The target is a DUF4115 domain-containing protein from Streptomyces.

Target sequence: GGSAPTNSAAPSKPATPNKPNPSDSAIAGVPADKVTVKLTAEGGQSWVSAQDHNGRLIEEGVLREGDSKTFSDSRRIDLVLGNAGAIKLFVNGKEVKNVGTSGAVQRLSYTKGDPEAG

Starting minibinder sequence: SKIAKDFKKFLKALKKGVKKPNEFFNLLADLSKDAQKKLMKIKRKAGYKSIAETLNYDIKELVDYFIKAAEKRGKYTEDALERGVLDFAAAKQ

A model of the two together, with the target as the first chain:
Amino acid sequence: GGSAPTNSAAPSKPATPNKPNPSDSAIAGVPADKVTVKLTAEGGQSWVSAQDHNGRLIEEGVLREGDSKTFSDSRRIDLVLGNAGAIKLFVNGKEVKNVGTSGAVQRLSYTKGDPEAG
Amino acid sequence: SKIAKDFKKFLKALKKGVKKPNEFFNLLADLSKDAQKKLMKIKRKAGYKSIAETLNYDIKELVDYFIKAAEKRGKYTEDALERGVLDFAAAKQ
């Protein structure tokens, strides 16, 4: 079989995005060379799993209503949220709206250029 | 023990019917802190890095392994859950 598999994904490298504004949240001094994710449980509780760019587990467990957790990595943070509608999410100091509906399970992935301006 | 009571409730709820991943994660979120710590040890012993890896599998099949282990032992406990998780992991190798 001489058929070579080809990746169907087209490579796409967007132009370098503008640097994010400094965080206006309680976490100050977010370095531009890292991705930082802050989760706050506001409408209930949620299972949270966070992994770094090597696939190593940073932490997982229940985020109880009123509690917050923050994660950082040099390249990428992968999240699983068991009840995304309960979670207020900041990426690199900017709030990400519409994370999910109540009871929704979400898999999310963020890098240093996130959230994108558009 | 309190951990055993937590896992009995968890396993009985799973047996009743878990159709969607959010139902599974909701049951996880209701576990006590001590039960969660035990679950983390079981997960690690089985070679999983995260409970979220359950999203890569059929939740019904996973639950069936847990319930089969509990019924074979005659008890719905953390030891039965551990056996079920280990058996599931071995089957996927």
């Amino acid at each position: 079989g001489g058929s070579a598999p080809t990746n169907s994904a087209a490579p796409s490298k967007p132009a370098t995005p503008n640097k994010p504004n400094p965080s206006d949240s309680a976490i100050a001094g977010v370095p531009a060379d890292k991705v930082t994710v802050k989760l706050t449980a506001e409408g209930g509780q949620s299972w949270v799993s966070a992994q770094d760019h090597n696939g190593r587990l940073i932490e997982e467990g229940v985020l109880r209503e009123g509690d917050s957790k923050t994660f950082s990595d040099s390249r990428r943070i992968d999240l699983v949220l068991g009840n995304a509608g309960a979670i207020k999410l900041f990426v690199n100091g900017k709030e990400v709206k519409n994370v999910g509906t109540s009871g929704a399970v979400q898999r999310l992935s963020y890098t240093k250029g996130d959230p994108e301006a558009g | 023990s309190k951990i055993a009571k937590d896992f009995k409730k968890f396993l009985k709820a799973l047996k009743k019917g878990v159709k969607k991943p959010n139902e599974f994660f909701n049951l996880l979120a209701d576990l006590s802190k001590d039960a969660q710590k035990k679950l983390m040890k079981i997960k690690r012993k089985a070679g999983y890095k995260s409970i979220a890896e359950t999203l890569n599998y059929d939740i019904k099949e996973l639950v069936d392994y847990f319930i089969k282990a509990a019924e074979k032992r005659g008890k719905y406990t953390e030891d039965a859950l551990e056996r079920g998780v280990l058996d599931f992991a071995a089957a996927k190798q």

Every structure and binding outcome here comes from a computed prediction, not a measurement.

## Mutant 1: M40L

Binder M40, in helix 3, rests against target W47 and E60. Suppose M40L is introduced: what happens to binding?

Result: It likely improves, and this mutant becomes the running best. L40 touches the same two residues, so the contacts alone do not explain the gain. Leucine, being branched and less flexible than methionine, may settle more readily beside the tryptophan ring.

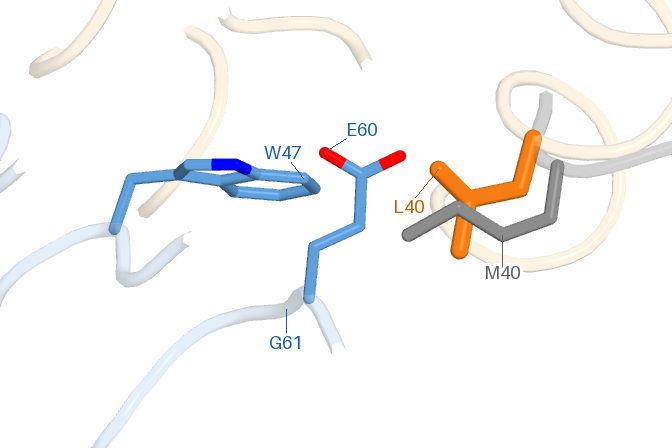
M40L beside target W47, E60 and G61, with the old side chain in gray, the new one in orange and target residues in blue. Only one of the repeated predictions is pictured each time, with dashes for its possible hydrogen bonds; the text follows the consensus of the predictions, so the two can differ.

## Mutant 2: I3L

Binder I3 lies in helix 1 and has no lasting contact with the target. How does I3L affect affinity?

Result: No discernible effect is predicted, and the swap is not kept. L3 also stays off the target, and exchanging such similar hydrophobic side chains probably alters little.

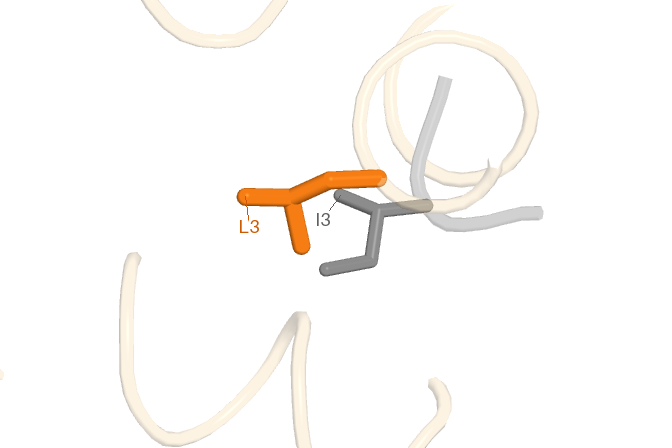
I3L, with no target residue near enough to show.

## Mutant 3: N26F and K49R

Binder N26, in helix 2, grazes target G82 and N83, while the binder's loop residue K49 hydrogen-bonds to the backbone of target G55. Would N26F with K49R disrupt binding?

Result: Yes, predicted binding is severely disrupted, and both swaps are dropped. The mutant cannot be placed reliably on the target, so its contacts are unknown. A phenyl ring might crowd the target loop at G82, but neither swap can be singled out.

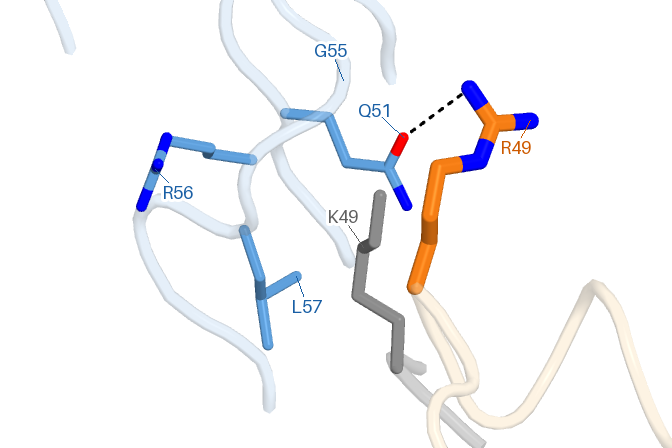
K49R near target Q51, G55, R56 and L57.

## Mutant 4: K49E and T54V

Binder K49 still bonds to the backbone of target G55, and binder T54, in helix 4, makes no consistent target contact. Suppose K49E and T54V are made together: how does binding respond?

Result: It likely strengthens, and both swaps join M40L in the running best. E49 lies against target R56 and L57 and hydrogen-bonds to the L57 backbone, while V54 stays off the target. A negative side chain plausibly suits the neighborhood of R56 better than a positive one, although V54 could also contribute through the binder's fold.

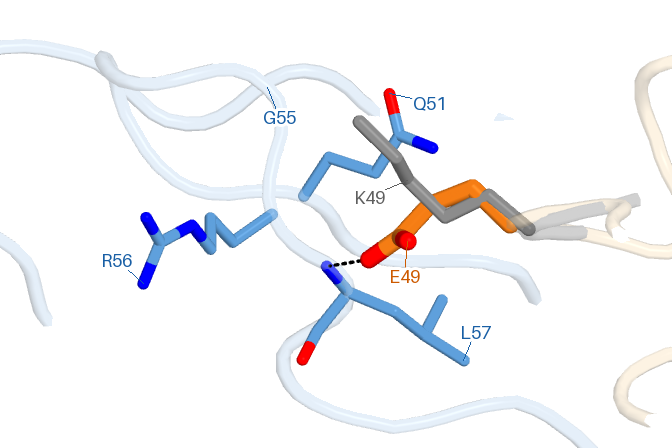
K49E near target Q51, G55, R56 and L57.

## Mutant 5: F25W and A52H

Binder F25, in helix 2, nestles among target W47, G82 and V105. Binder A52, in helix 4, meets target V80. What effect do F25W and A52H have on affinity?

Result: Predicted affinity falls sharply, and the running best stands. No trustworthy bound arrangement emerges. Both swaps enlarge side chains already in contact with the target, so crowding at either site is a reasonable guess.

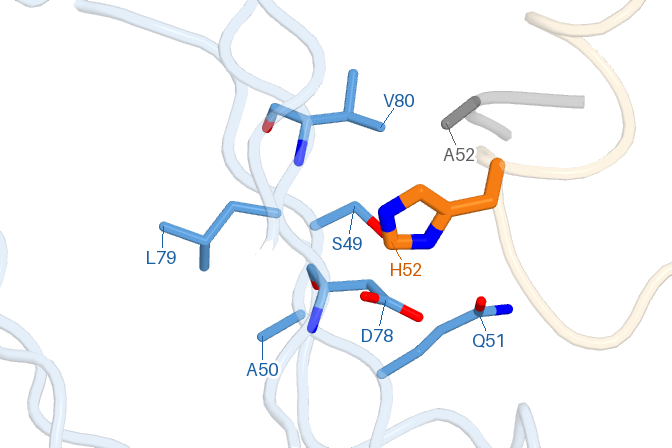
A52H with target S49, A50, Q51, D78, L79 and V80.

## Mutant 6: E49D and L55P

Binder E49 touches target R56 and L57 and bonds to the L57 backbone. Binder L55, in helix 4, sits against target V80, V105 and R107. Would E49D with L55P disrupt binding?

Result: Yes, modelled binding is far weaker, and neither swap is kept. D49 retains the hydrogen bond but loses the packing, and P55 only brushes target R107. Elsewhere, binder Q36 leaves target V62, and binder K43 loses its salt bridge to target E60.

New contacts do not compensate: binder N22 reaches target G103, and binder A52 makes backbone hydrogen bonds with target E60 and R107. Proline removes leucine's hydrophobic reach and may distort helix 4, though the shorter aspartate may share the blame.

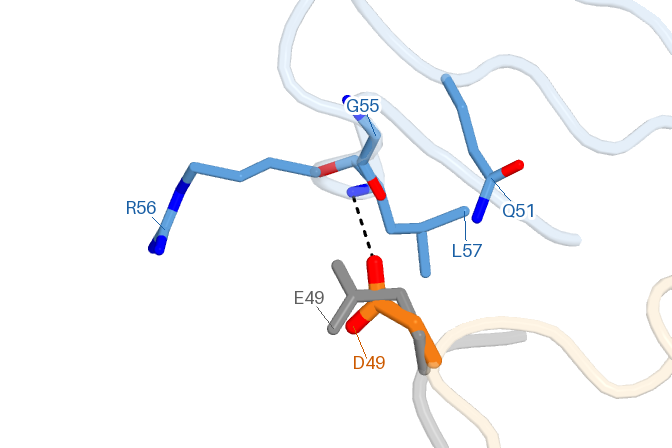
E49D beside target Q51, G55, R56 and L57.

## Mutant 7: L28F

Binder L28, in helix 2, leans on target W47. Suppose L28F is introduced: what becomes of binding?

Result: It probably weakens greatly, so L28 stays. F28 still touches W47 and binder N22 gains contact with target G103, but binder D30 loses its hydrogen bond to target Q45, and binder Q36 parts from target W47 and V62. The larger ring seems to fit only by displacing its neighbors.

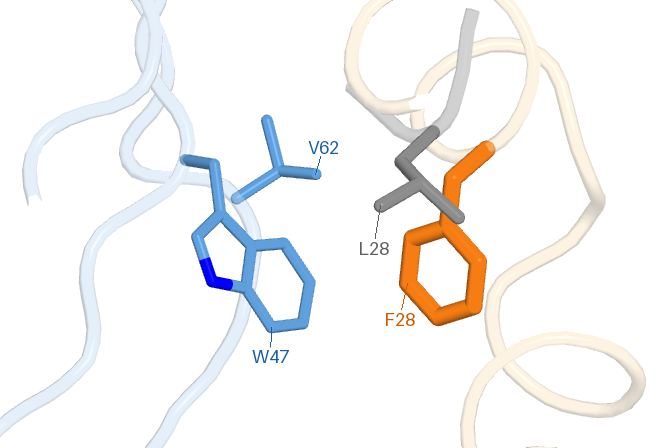
L28F next to target W47 and V62.

## Mutant 8: A52K

The small side chain of binder A52 meets V80, on a target strand. How does A52K affect affinity?

Result: Computed affinity drops steeply, and A52 is retained. There is no dependable model of the complex, but a long, charged lysine probably fits poorly where a methyl group meets valine. This suggests that histidine here could have contributed to the loss in mutant 5.

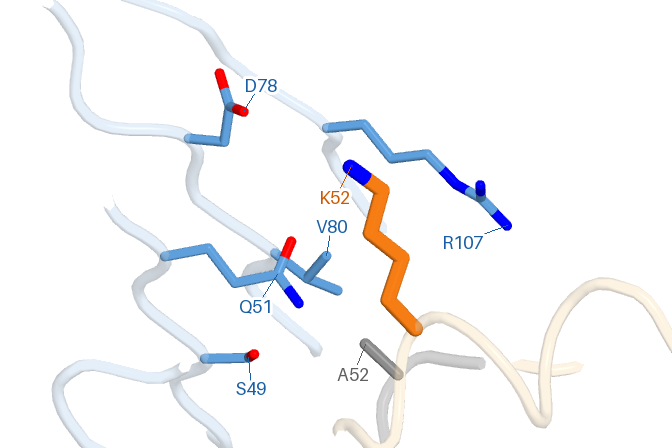
A52K with target S49, Q51, D78, V80 and R107.

## Mutant 9: E49D and T77D

Binder E49 lies along target R56 and L57, bonding to the latter's backbone. Binder T77, also in a loop, has no lasting target contact. Would E49D with T77D disrupt binding?

Result: Yes, predicted binding weakens, and the running best is unchanged. D49 again keeps the hydrogen bond without the packing, and D77 stays clear of the target. Since aspartate preserves the charge, glutamate's extra length may matter, although this pair cannot rule out an effect of T77D.

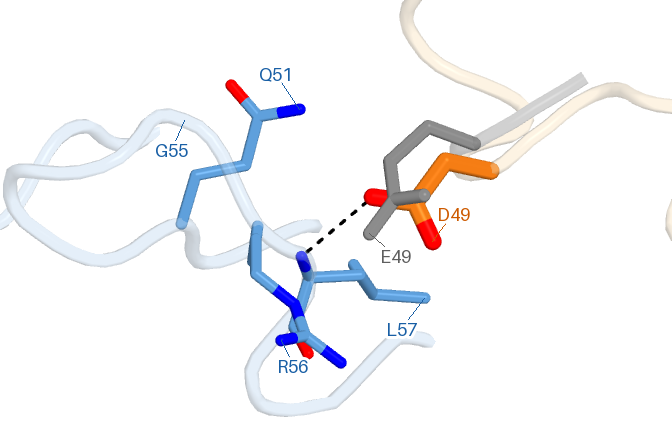
E49D alongside target Q51, G55, R56 and L57.

## Mutant 10: P21R

Binder P21, in helix 2, makes glancing contact with target V105. Suppose P21R is introduced: what happens to binding?

Result: It probably weakens, and the swap is dropped. R21 likewise only skims V105, while binder Q36 loses contact with target V62. The local contacts explain little, but proline may help set the shape of the start of helix 2.

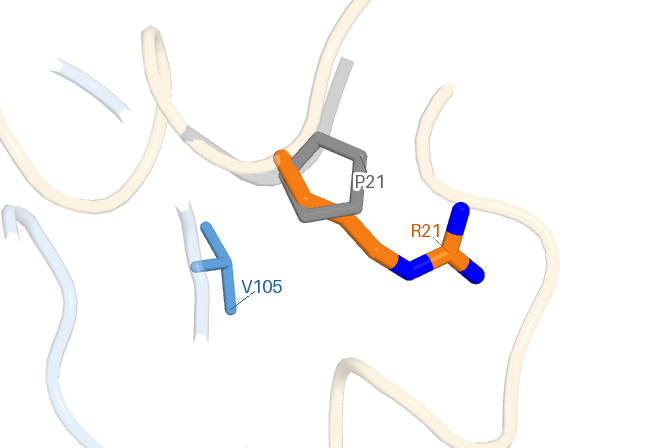
P21R near target V105.

## Mutant 11: S50T

Binder S50, in the loop before helix 4, hydrogen-bonds to target S49 and E60. What does S50T do to affinity?

Result: Affinity is predicted to decrease greatly, so serine stays. T50 presses against target S49 and Q51 but makes neither hydrogen bond. Binder D30, Q36 and L55 also lose their contacts with target Q45, V62 and V80, respectively. Threonine keeps a hydroxyl, but its added methyl may force that group out of position and shift the binder.

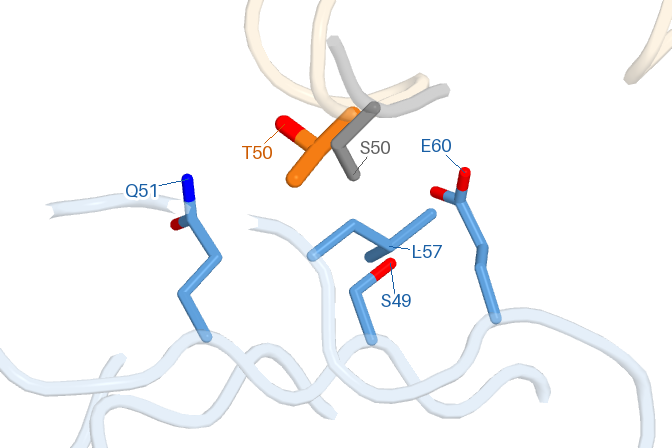
S50T among target S49, Q51, L57 and E60.

## Mutant 12: D30E and L40W

Binder D30, in helix 2, hydrogen-bonds to target Q45, and binder L40 rests on target W47 and E60. Would D30E with L40W disrupt binding?

Result: Yes, weaker binding is expected, and neither swap is carried forward. E30 has no stable target contact, while W40 touches target L57 and E60 and no longer meets W47. Each larger side chain gives up an existing interaction, and either loss could account for the decline.

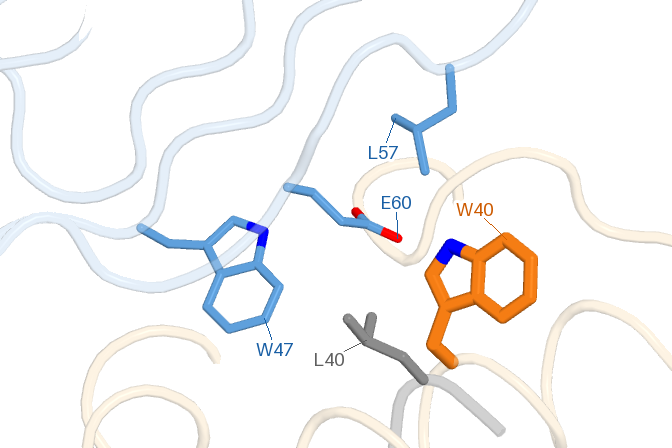
L40W with target W47, L57 and E60.

## Mutant 13: L28Y and S32E

Binder L28 contacts target W47, whereas the binder's loop residue S32 has no regular partner on the target. Suppose L28Y and S32E are introduced: how does binding respond?

Result: It probably becomes much weaker, and both swaps are discarded. The mutant's position on the target is too uncertain to assign contacts. The outcome echoes L28F, suggesting too little room for an aromatic ring here, though S32E may also play a part.

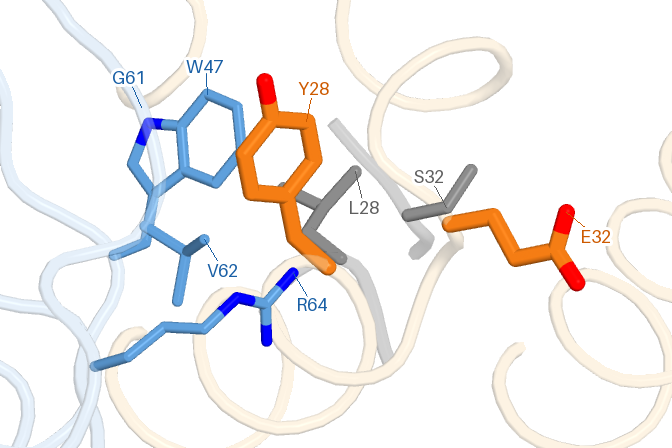
L28Y and S32E overlaid on the earlier design's pose, with target W47, G61, V62 and R64.

## Mutant 14: F25Q

The ring of binder F25 lies against target W47, G82 and V105. How does F25Q affect affinity?

Result: Modelled affinity decreases sharply, and F25 remains. No convincing complex is predicted. Polar glutamine probably cannot replace the broad hydrophobic face that phenylalanine offers this largely nonpolar patch.

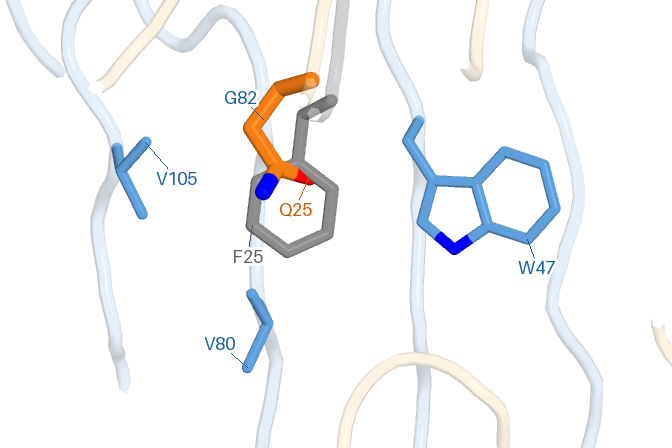
F25Q overlaid on the earlier design's pose, with target W47, V80, G82 and V105.

## Mutant 15: D6E and K75T

Neither binder D6, in helix 1, nor binder K75, in a loop, consistently touches the target. Would D6E with K75T disrupt binding?

Result: No, the pair enhances predicted binding, and both swaps enter the running best. E6 and T75 also stay off the target, so contacts do not explain the gain. An indirect effect on the fold is possible, since glutamate favors helices more than aspartate does, but neither swap is tested alone.

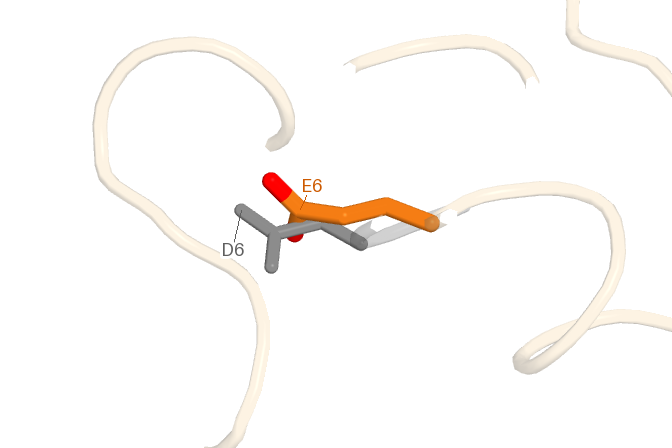
D6E, with no target residue close enough to appear.

## Mutant 16: L31Y

Binder L31, in the loop after helix 2, makes a backbone hydrogen bond with target R64. Suppose L31Y is introduced: what becomes of binding?

Result: It likely weakens a great deal, and L31 is kept. The mutant has no reliable placement on the target. A backbone bond needs no particular side chain, so tyrosine may instead upset the local packing that holds this loop in position.

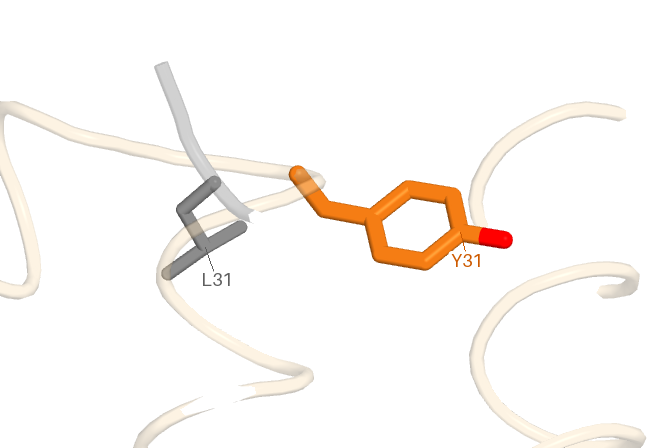
L31Y overlaid on the earlier design's pose, with no target residue near enough to draw.

## Mutant 17: Y57F and T77D

Binder Y57 and T77 both sit in loops without lasting target contacts. What effect do Y57F and T77D have on affinity?

Result: Predicted affinity is about the same, and the running best stands. Neither new residue engages the target. Unless the swaps offset each other, T77D is tolerated, which points toward E49D as the likelier cause of the decline in mutant 9.

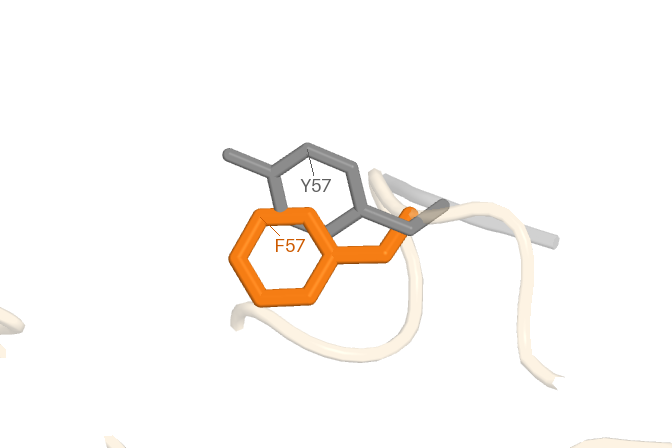
Y57F, with no target residue close enough to show.

## Mutant 18: S50H

Binder S50 holds target S49 and E60 through hydrogen bonds. Would S50H disrupt binding?

Result: Yes, computed binding is severely disrupted, and the swap is dropped. H50 trades those partners for packing and a hydrogen bond with target Q51. Binder A29 loses its backbone hydrogen bonds with target Q45 and R64, along with its packing against Q45.

Binder P21 and N22 settle against target V105 and G103, respectively, while binder K33 comes close to the like-charged target R64. As with threonine, extra bulk at position 50 appears to move the binder out of alignment.

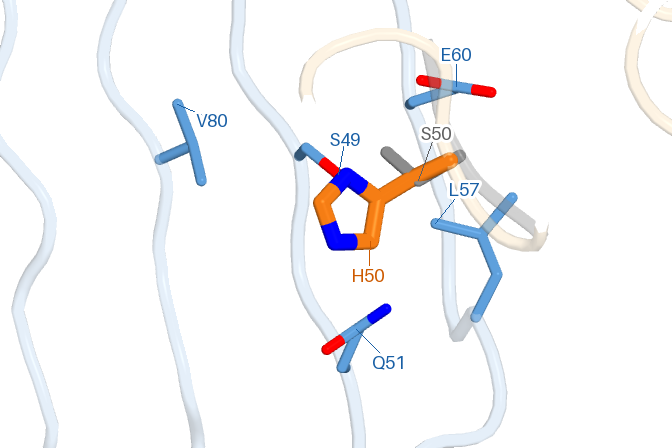
S50H among target S49, Q51, L57, E60 and V80.

## Mutant 19: K72E

Binder K72, in helix 5, has no persistent contact with the target. Suppose K72E is introduced: what happens to binding?

Result: It probably changes very little, and the swap is not adopted. E72 also stays off the target, so the reversed charge presumably lies too far from the interface to matter.

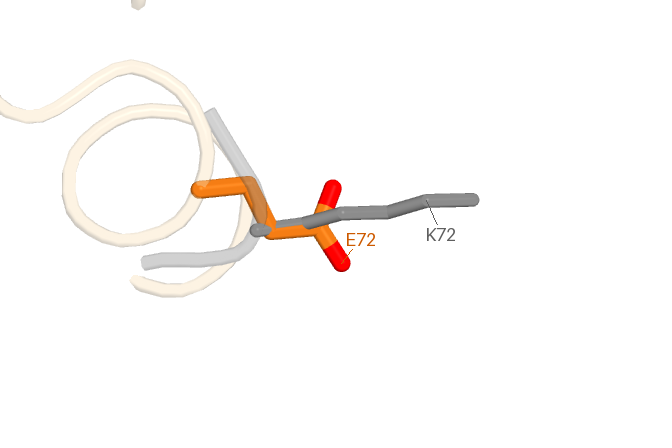
K72E, with no target residue near enough to appear.

## What the predictions favor

The overall best is mutant 15, which carries D6E, M40L, K49E, T54V and K75T. It is predicted to bind far better than the starting design, and its interface is modelled with confidence.

Final sequence: SKIAKEFKKFLKALKKGVKKPNEFFNLLADLSKDAQKKLLKIKRKAGYESIAEVLNYDIKELVDYFIKAAEKRGTYTEDALERGVLDFAAAKQ

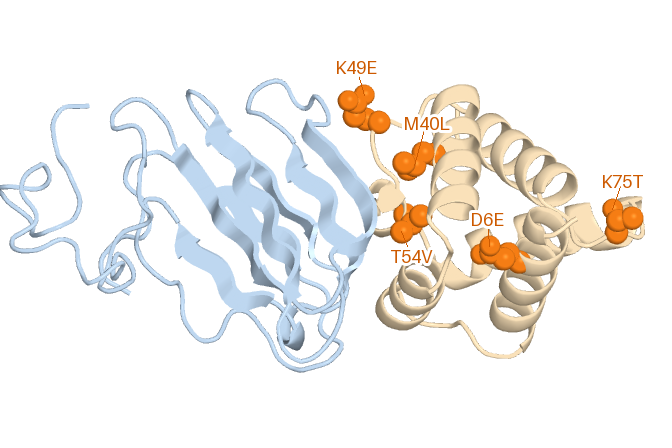
The whole final complex, with the target in pale blue, the binder in pale orange and side chains that differ from the start as orange spheres.

The predictions favor closely fitted hydrophobic side chains around target W47, which is contacted by binder F25, L28, L40 and I51, together with the polar Q36. Among the residues tried, phenylalanine is preferred at binder position 25 and leucine at 28 and 40. Nearby, the small binder A52 suits target V80, and binder L55 covers target V105 and R107.

Around this patch, the favored polar contacts appear to depend on reach as well as chemistry. Binder S50 fits its hydroxyl against target S49 and E60, and binder K43 forms a salt bridge with that same glutamate. Binder D30 and N56 hydrogen-bond to target Q45 and R107, respectively, while binder A29 and L31 make backbone hydrogen bonds with target R64. Glutamate looks best at binder position 49, beside target R56 and L57, although every swap there comes paired with another.

The predictions argue against added bulk at binder positions 28, 31, 50 and 52, glutamine at 25 and arginine at 21. With less certainty, because they come from paired swaps, they also disfavor glutamate at 30, tryptophan at 25 or 40, aspartate at 49 and proline at 55. Positions away from the target appear more forgiving, whereas at the interface even one extra methyl group can greatly weaken predicted binding.